Researcher: The target is glutaredoxin from Barbavirus barba19A, and the binder is an antibody Fv, numbered sequentially along each chain, HC and LC.

Target sequence: MMKVELYSASFCSNCDTLKKIFNEINIDYDIIDIDAQPELTQQNRIRSLPTTIITTENIRLVEVGCKNKVFWLDLFKELIKE

Starting design, the first parent sequence: VH: QVQLVQSGAEVKKPGSSVKVSCKASGGSVSTSIVSWVRQAPGQGLEWMGWIFAKFGFINYAQKFQGRVIITADESSNTAYMELNSLKSEDTAVYYCAKEITILQKVPSGLKKVKINIWGQGTMVTVSS VL: DIVLTQTPLSLPVSLGDQASISCRSSQSLLNDDGNNRLHWYLQKPGQSPKLLIYKGSNRLSGVPDRFSGSGSGTDFTLKISRVEAEDLGVYFCSQDTPDHPITFGAGTKLELK

The predicted pose of the binder on its target:
Amino acid sequence: MMKVELYSASFCSNCDTLKKIFNEINIDYDIIDIDAQPELTQQNRIRSLPTTIITTENIRLVEVGCKNKVFWLDLFKELIKE
Amino acid sequence: QVQLVQSGAEVKKPGSSVKVSCKASGGSVSTSIVSWVRQAPGQGLEWMGWIFAKFGFINYAQKFQGRVIITADESSNTAYMELNSLKSEDTAVYYCAKEITILQKVPSGLKKVKINIWGQGTMVTVSS
Amino acid sequence: DIVLTQTPLSLPVSLGDQASISCRSSQSLLNDDGNNRLHWYLQKPGQSPKLLIYKGSNRLSGVPDRFSGSGSGTDFTLKISRVEAEDLGVYFCSQDTPDHPITFGAGTKLELK
């Protein structure tokens, strides 16, 4: 089972862009607000936004920034094969 | 059939660097995880890091952080591991291993299984 | 890091003997999907490691049925029911849980008495 966690904050335009991409590609993800979840943010060493943590049965990936829609489509397609 | 062929043995002096290549045939080096593992003479296996080149993910073992650089070149279908500031304890056989998906016959039919295939190994000797 | 402890480190046998190799993990390898992230490899002299058993007990196609894997969580066993000359070499357990570095046991050398 793939778990997708998007670390974000208010007034983060790249975060808003990434949320739009994830909604358009119709994947399930959790939004982690760094101000509401400061302990989790610190534990995962989040230093810039947006940051996406993807955990599968086989691997944990950390992507910093807002890659384009093609990147995310290709990545999730590859990870779902697992 | 996927195969991994590594570069030849090297003899290096302390303080120098080595760059080992791992060329894939029958599959892409960039579309799956490629790992680097070493084995000192008479010792066990030690993981160094991995790369998922298509998506730009790289992960290094803490022991090698700052000394190891793992890369891949899609056009030549070759992964590389560079180890800097060599010491005598870096004398080892260095392996690349690539994740592949195979179809395994089971009583219920065919099952997809992910396994690692390994290159033949590259002996790196560090001596003064 | 997850530590894998193999016993014995050296296992002298006669051909036809049963052999048993233990791998104990410092923490559970049982994943949320019900699979144990523990694998067994054989490394013959001068060769790279080759996978025998994946996810605790699943024999890879082409591996003889005299090899079997068992156990769950922290304790795992590889058994060879009748050792043949081609089985000699060093056996490693390995774990690959997603949020930890990959680690290996120190190996068990299966050798003739």

All structures and all shifts in binding discussed here are computed; none has been measured.

Researcher: What happens with LC arginine 37 to glutamine, in CDR-L1?

Modeller: This replacement is predicted to impair binding severely, so the parent sequence stays. There, LC Arg37 hydrogen-bonds to the target's Asn58, close to the target's Glu57. The mutant's complex can't be placed with confidence, so its new contacts are unknown. Glutamine can still hydrogen-bond but carries no charge, so the lost positive charge near Glu57 may be what matters.

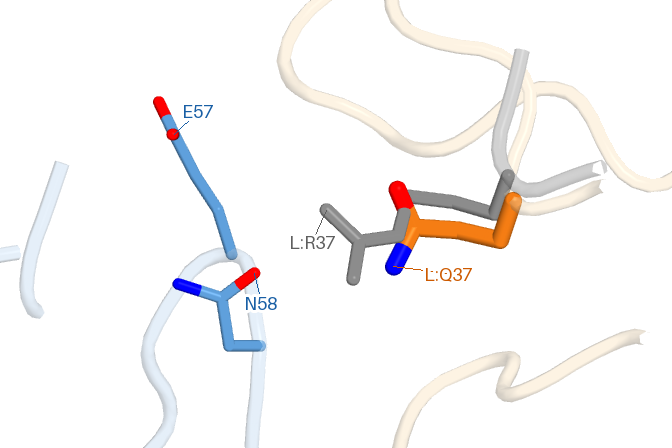
LC arginine 37 to glutamine, laid onto the parent's pose, with the old side chain in gray, the new one in orange and target residues Glu57 and Asn58 in blue. Only one of the repeated predictions is pictured each time, with dashes for its possible hydrogen bonds; the text counts only contacts that most of the models share.

Researcher: In CDR-H2, how does HC tryptophan 50 to tyrosine fare?

Modeller: Predicted binding is greatly reduced, and tryptophan is kept. In the parent sequence, HC Trp50 lies against the target's Ile59 and Leu61, two greasy strand residues. No reliable pose emerges for the mutant. Tyrosine is also aromatic, but smaller and more polar, so it probably covers that surface less well.

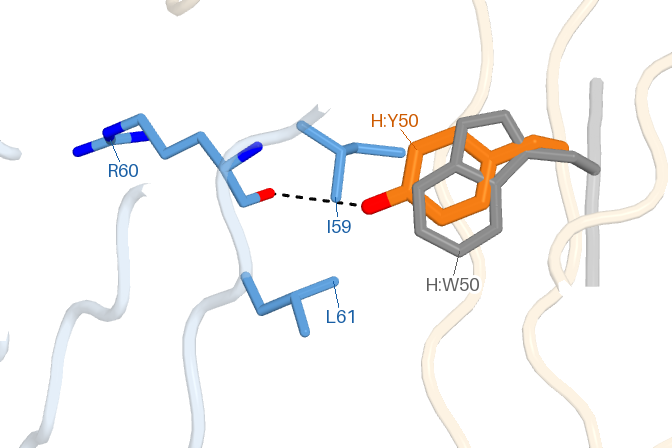
HC tryptophan 50 to tyrosine, beside target residues Ile59, Arg60 and Leu61.

Researcher: Back in CDR-L1, what does LC arginine 37 to threonine do?

Modeller: It is predicted to impair binding by a wide margin, and arginine remains. The side chain at stake is the one that hydrogen-bonds to the target's Asn58. The model isn't sure how this mutant docks. Threonine is short and uncharged, so it likely loses both the reach and the positive charge of arginine.

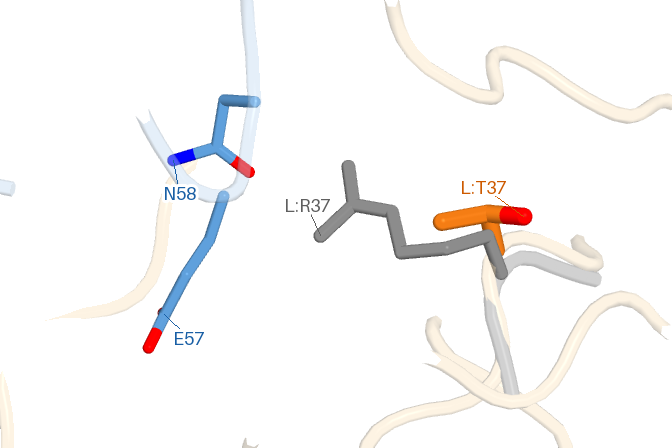
LC arginine 37 to threonine, laid onto the parent's pose, with target residues Glu57 and Asn58.

Researcher: Next is HC phenylalanine 55 to isoleucine, in CDR-H2.

Modeller: The mutant is predicted to bind far less well, so it is dropped. HC Phe55 sits on the target's helices, touching Phe71, Asp74, Leu75 and Glu78. With isoleucine, the prediction offers no trustworthy pose. Isoleucine is hydrophobic too, so greasiness alone seems insufficient; the flat aromatic ring, with its larger surface, is the likelier need.

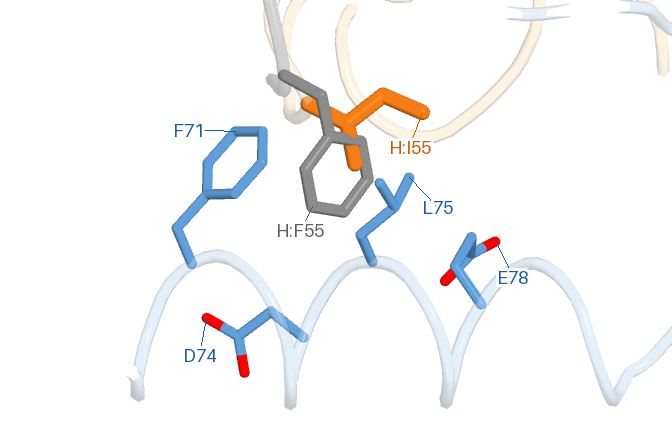
HC phenylalanine 55 to isoleucine, laid onto the parent's pose, with target residues Phe71, Asp74, Leu75 and Glu78.

Researcher: Now two replacements at once: HC isoleucine 33 to tyrosine in CDR-H1, and LC aspartate 96 to glutamate in CDR-L3.

Modeller: Together they are predicted to impair binding, and neither is carried forward. HC Ile33 rests on the target's Ile59, while LC Asp96 only grazes the target's Asn58. The mutant's interface is left unresolved. A bulkier, more polar tyrosine may fit poorly against Ile59, but the pair can't show which replacement is responsible.

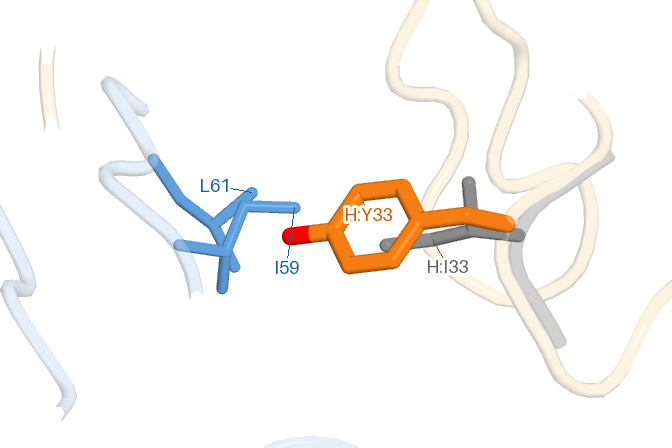
HC isoleucine 33 to tyrosine, laid onto the parent's pose, with target residues Ile59 and Leu61.

Researcher: Another pair: HC isoleucine 33 to threonine, and HC phenylalanine 57 to aspartate in CDR-H2.

Modeller: Predicted binding is reduced, and the parent sequence holds. HC Ile33 covers the target's Ile59; HC Phe57 covers Leu61, Glu63 and Leu75. Again the model reaches no firm pose. Both replacements put polar groups where hydrophobic ones were, and aspartate also brings negative charge towards Glu63. Their separate shares remain unknown.

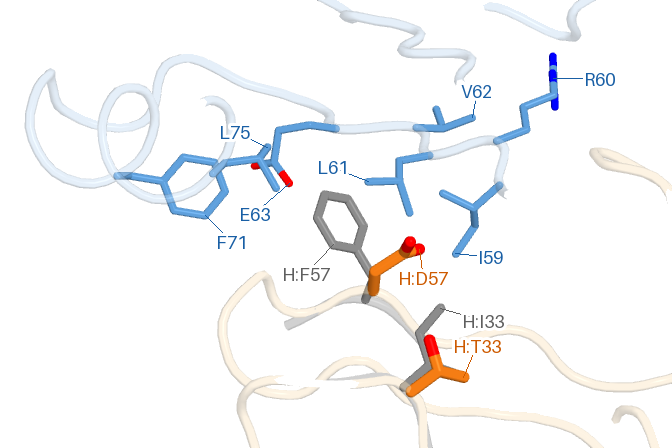
HC isoleucine 33 to threonine and HC phenylalanine 57 to aspartate, laid onto the parent's pose, with target residues Ile59 to Glu63, Phe71 and Leu75.

Researcher: What about LC aspartate 33 to asparagine, in CDR-L1?

Modeller: This one is predicted to improve binding greatly, and it joins the parent sequence. LC Asp33 sits near the target's Glu57, two negative charges close together. LC Asn33 instead hydrogen-bonds to Glu57 and nestles against it, while LC Asn31 and LC Asn35 also gain hydrogen bonds to that glutamate. Relief of charge repulsion is the probable reason.

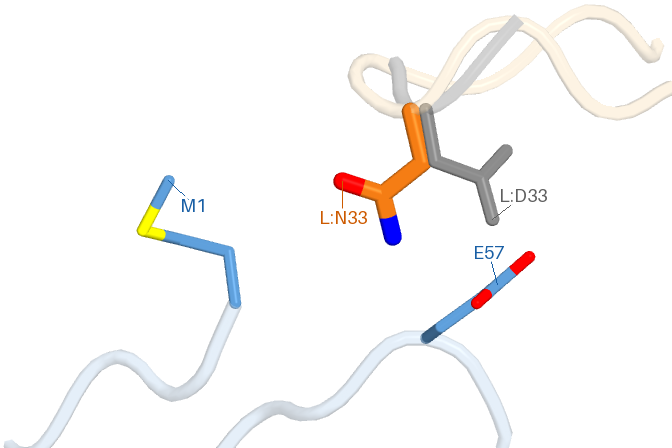
LC aspartate 33 to asparagine, with target residues Met1 and Glu57.

Researcher: With LC Asn33 in place, consider LC aspartate 99 to threonine, in CDR-L3.

Modeller: Predicted binding is improved, so LC Thr99 is kept as well. The aspartate makes only marginal contact with the target's Arg60; threonine packs against it. Opposite charges might seem to favor aspartate, but here the closer contact appears to count for more.

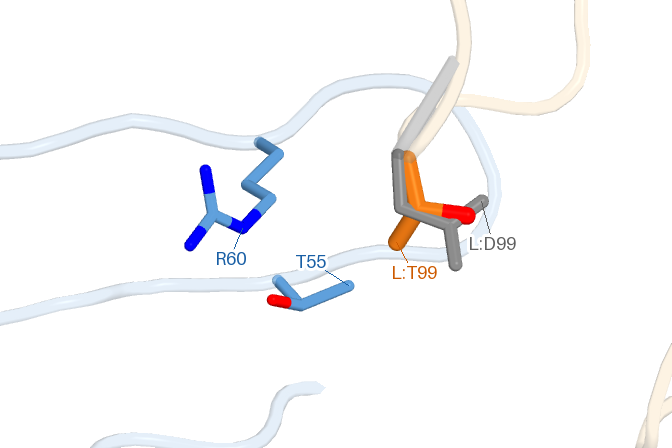
LC aspartate 99 to threonine, with target residues Thr55 and Arg60.

Researcher: A further pair on this parent sequence: HC phenylalanine 55 to isoleucine, and HC lysine 114 to arginine in CDR-H3.

Modeller: The double mutant is predicted to impair binding severely, and both are rejected. HC Phe55 still spans the target's Phe71, Asp74, Leu75 and Glu78, whereas HC Lys114 just skims Glu82. How the mutant would sit is unclear. Losing the aromatic ring is a plausible cause, since lysine to arginine keeps the positive charge, though this pair can't prove it.

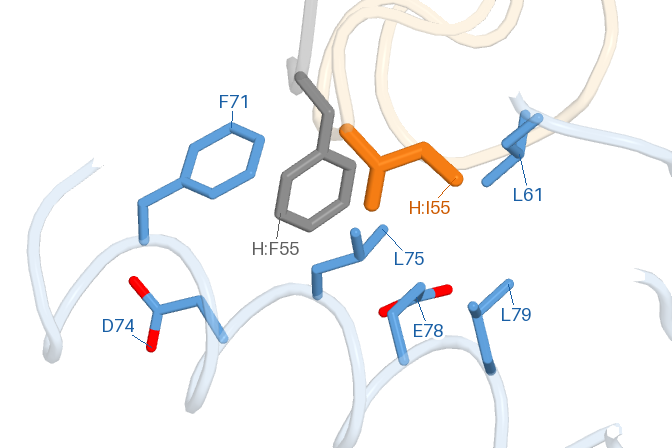
HC phenylalanine 55 to isoleucine, laid onto the parent's pose, with target residues Leu61, Phe71, Asp74, Leu75, Glu78 and Leu79.

Researcher: Does LC asparagine 31 to arginine, in CDR-L1, change anything?

Modeller: Predicted binding is essentially unchanged, and asparagine stays. LC Asn31 hydrogen-bonds to the target's Glu57; LC Arg31 forms a salt bridge with it. LC Arg37 gains a hydrogen bond to Glu57's backbone, but LC Asn35 loses its hydrogen bond to that residue. The gains and the loss may roughly cancel.

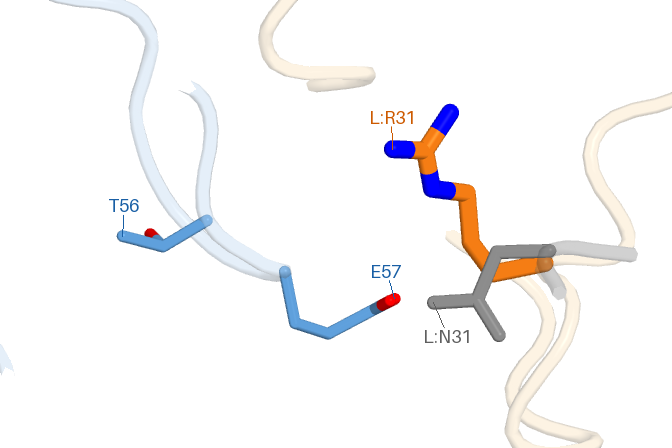
LC asparagine 31 to arginine, with target residues Thr56 and Glu57.

Researcher: And LC proline 98 to glutamine, in CDR-L3?

Modeller: It is predicted to bind far more weakly, so proline is retained. LC Pro98 packs on the target's Glu57, Asn58 and Ile59. LC Gln98 hydrogen-bonds to the backbone of Thr56 and Glu57, yet keeps packing only on Glu57, and LC Asn33 loses its own packing there. The new hydrogen bonds apparently don't repay the lost packing.

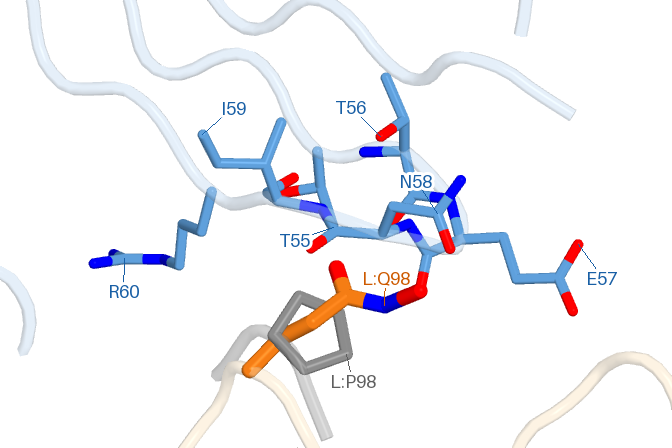
LC proline 98 to glutamine, with target residues Thr55 to Arg60.

Researcher: In CDR-H1, take HC threonine 31 to leucine.

Modeller: No real change in predicted binding, and threonine stays. Either side chain has only a glancing contact with the target's Glu78. A residue this far out on the edge probably has little influence, polar or greasy.

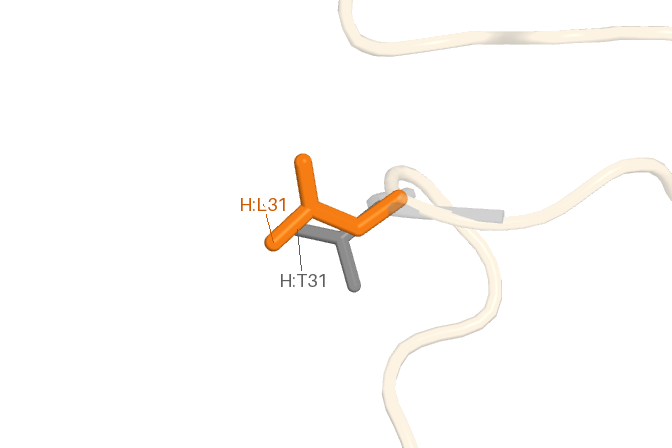
HC threonine 31 to leucine, with no target residue close enough to be drawn.

Researcher: How does LC asparagine 33 to threonine compare?

Modeller: The two are predicted to bind about equally well, so LC Asn33 stays. Threonine keeps the hydrogen bond to the target's Glu57 but gives up the packing, while LC Arg37 gains a hydrogen bond to Glu57's backbone. Both side chains are small, polar and uncharged, which may be why they are interchangeable.

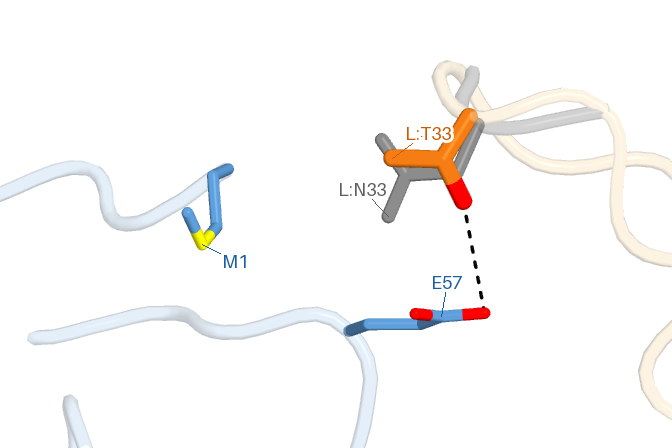
LC asparagine 33 to threonine, with target residues Met1 and Glu57.

Researcher: What of HC phenylalanine 57 to valine?

Modeller: This mutant is predicted to impair binding heavily, and phenylalanine remains. In the parent sequence, HC Phe57 touches the target's Leu61, Val62, Glu63, Phe71 and Leu75. No dependable pose is found with valine. It is hydrophobic but much smaller, so it probably can't span that patch.

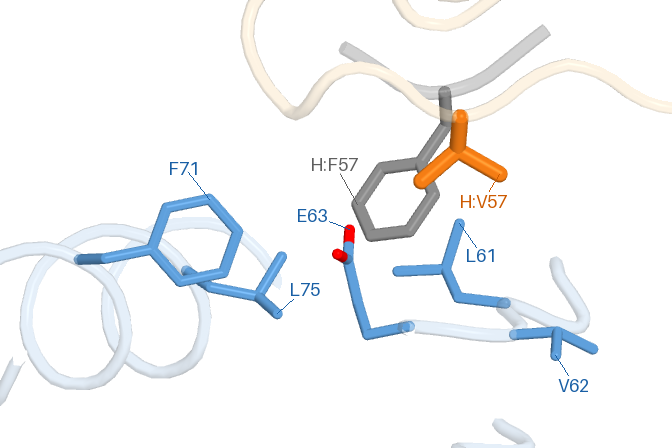
HC phenylalanine 57 to valine, with target residues Leu61, Val62, Glu63, Phe71 and Leu75.

Researcher: Finally, a pair in CDR-L1: LC asparagine 33 to lysine, and LC arginine 37 to glutamine.

Modeller: Together they are predicted to improve binding, and both are adopted. LC Asn33 gives up its contacts with the target's Glu57, and LC Lys33 packs on Met1. LC Arg37 loses its salt bridge with Glu57 and its contacts with Asn58; LC Gln37 hydrogen-bonds to Glu57's backbone and packs on that residue. Elsewhere, HC Glu99 and LC Asp96 gain contacts with Asn58, and HC Lys112 with Glu82. The pair moves a positive charge rather than removing it, which may help explain why glutamine is tolerated here. Neither replacement can be credited alone.

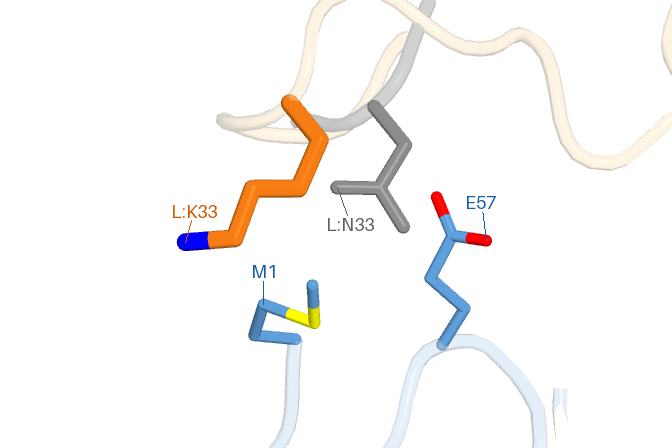
LC asparagine 33 to lysine, with target residues Met1 and Glu57.

Researcher: Which sequence ends up best?

Modeller: The last parent sequence, carrying LC Lys33, LC Gln37 and LC Thr99. It is predicted to bind far better than the starting design.

Final design: VH: QVQLVQSGAEVKKPGSSVKVSCKASGGSVSTSIVSWVRQAPGQGLEWMGWIFAKFGFINYAQKFQGRVIITADESSNTAYMELNSLKSEDTAVYYCAKEITILQKVPSGLKKVKINIWGQGTMVTVSS VL: DIVLTQTPLSLPVSLGDQASISCRSSQSLLNDKGNNQLHWYLQKPGQSPKLLIYKGSNRLSGVPDRFSGSGSGTDFTLKISRVEAEDLGVYFCSQDTPTHPITFGAGTKLELK

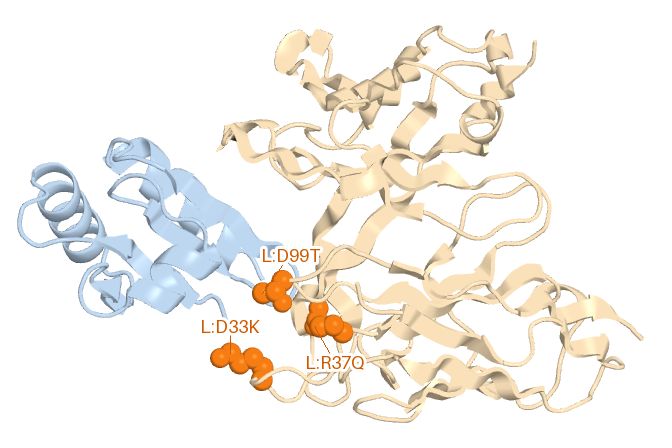
The whole final complex, with the target in pale blue, the binder in pale orange and the side chains that differ from the start as orange spheres.

Researcher: So what does this target want from a binder?

Modeller: The predictions favor a greasy heavy-chain core. HC Phe55 and HC Phe57 should stay large and aromatic against the target's helices and strands, and HC Trp50 should stay tryptophan over Ile59 and Leu61. HC Ile33 is best left hydrophobic, though it was only tested in pairs.

The light chain has to suit Glu57. Position 33 should avoid negative charge: asparagine and threonine serve equally, and lysine does better when paired with LC Gln37. Position 37 depends on its surroundings: arginine is favored beside LC Asp33, while glutamine is accepted alongside LC Lys33. Position 31 takes asparagine or arginine. LC Pro98 should keep its packing, and LC Thr99 is preferred to aspartate beside Arg60. HC position 31 matters little.

What to avoid is shrinking the aromatics, placing acid near Glu57, or trading snug packing for hydrogen bonds alone.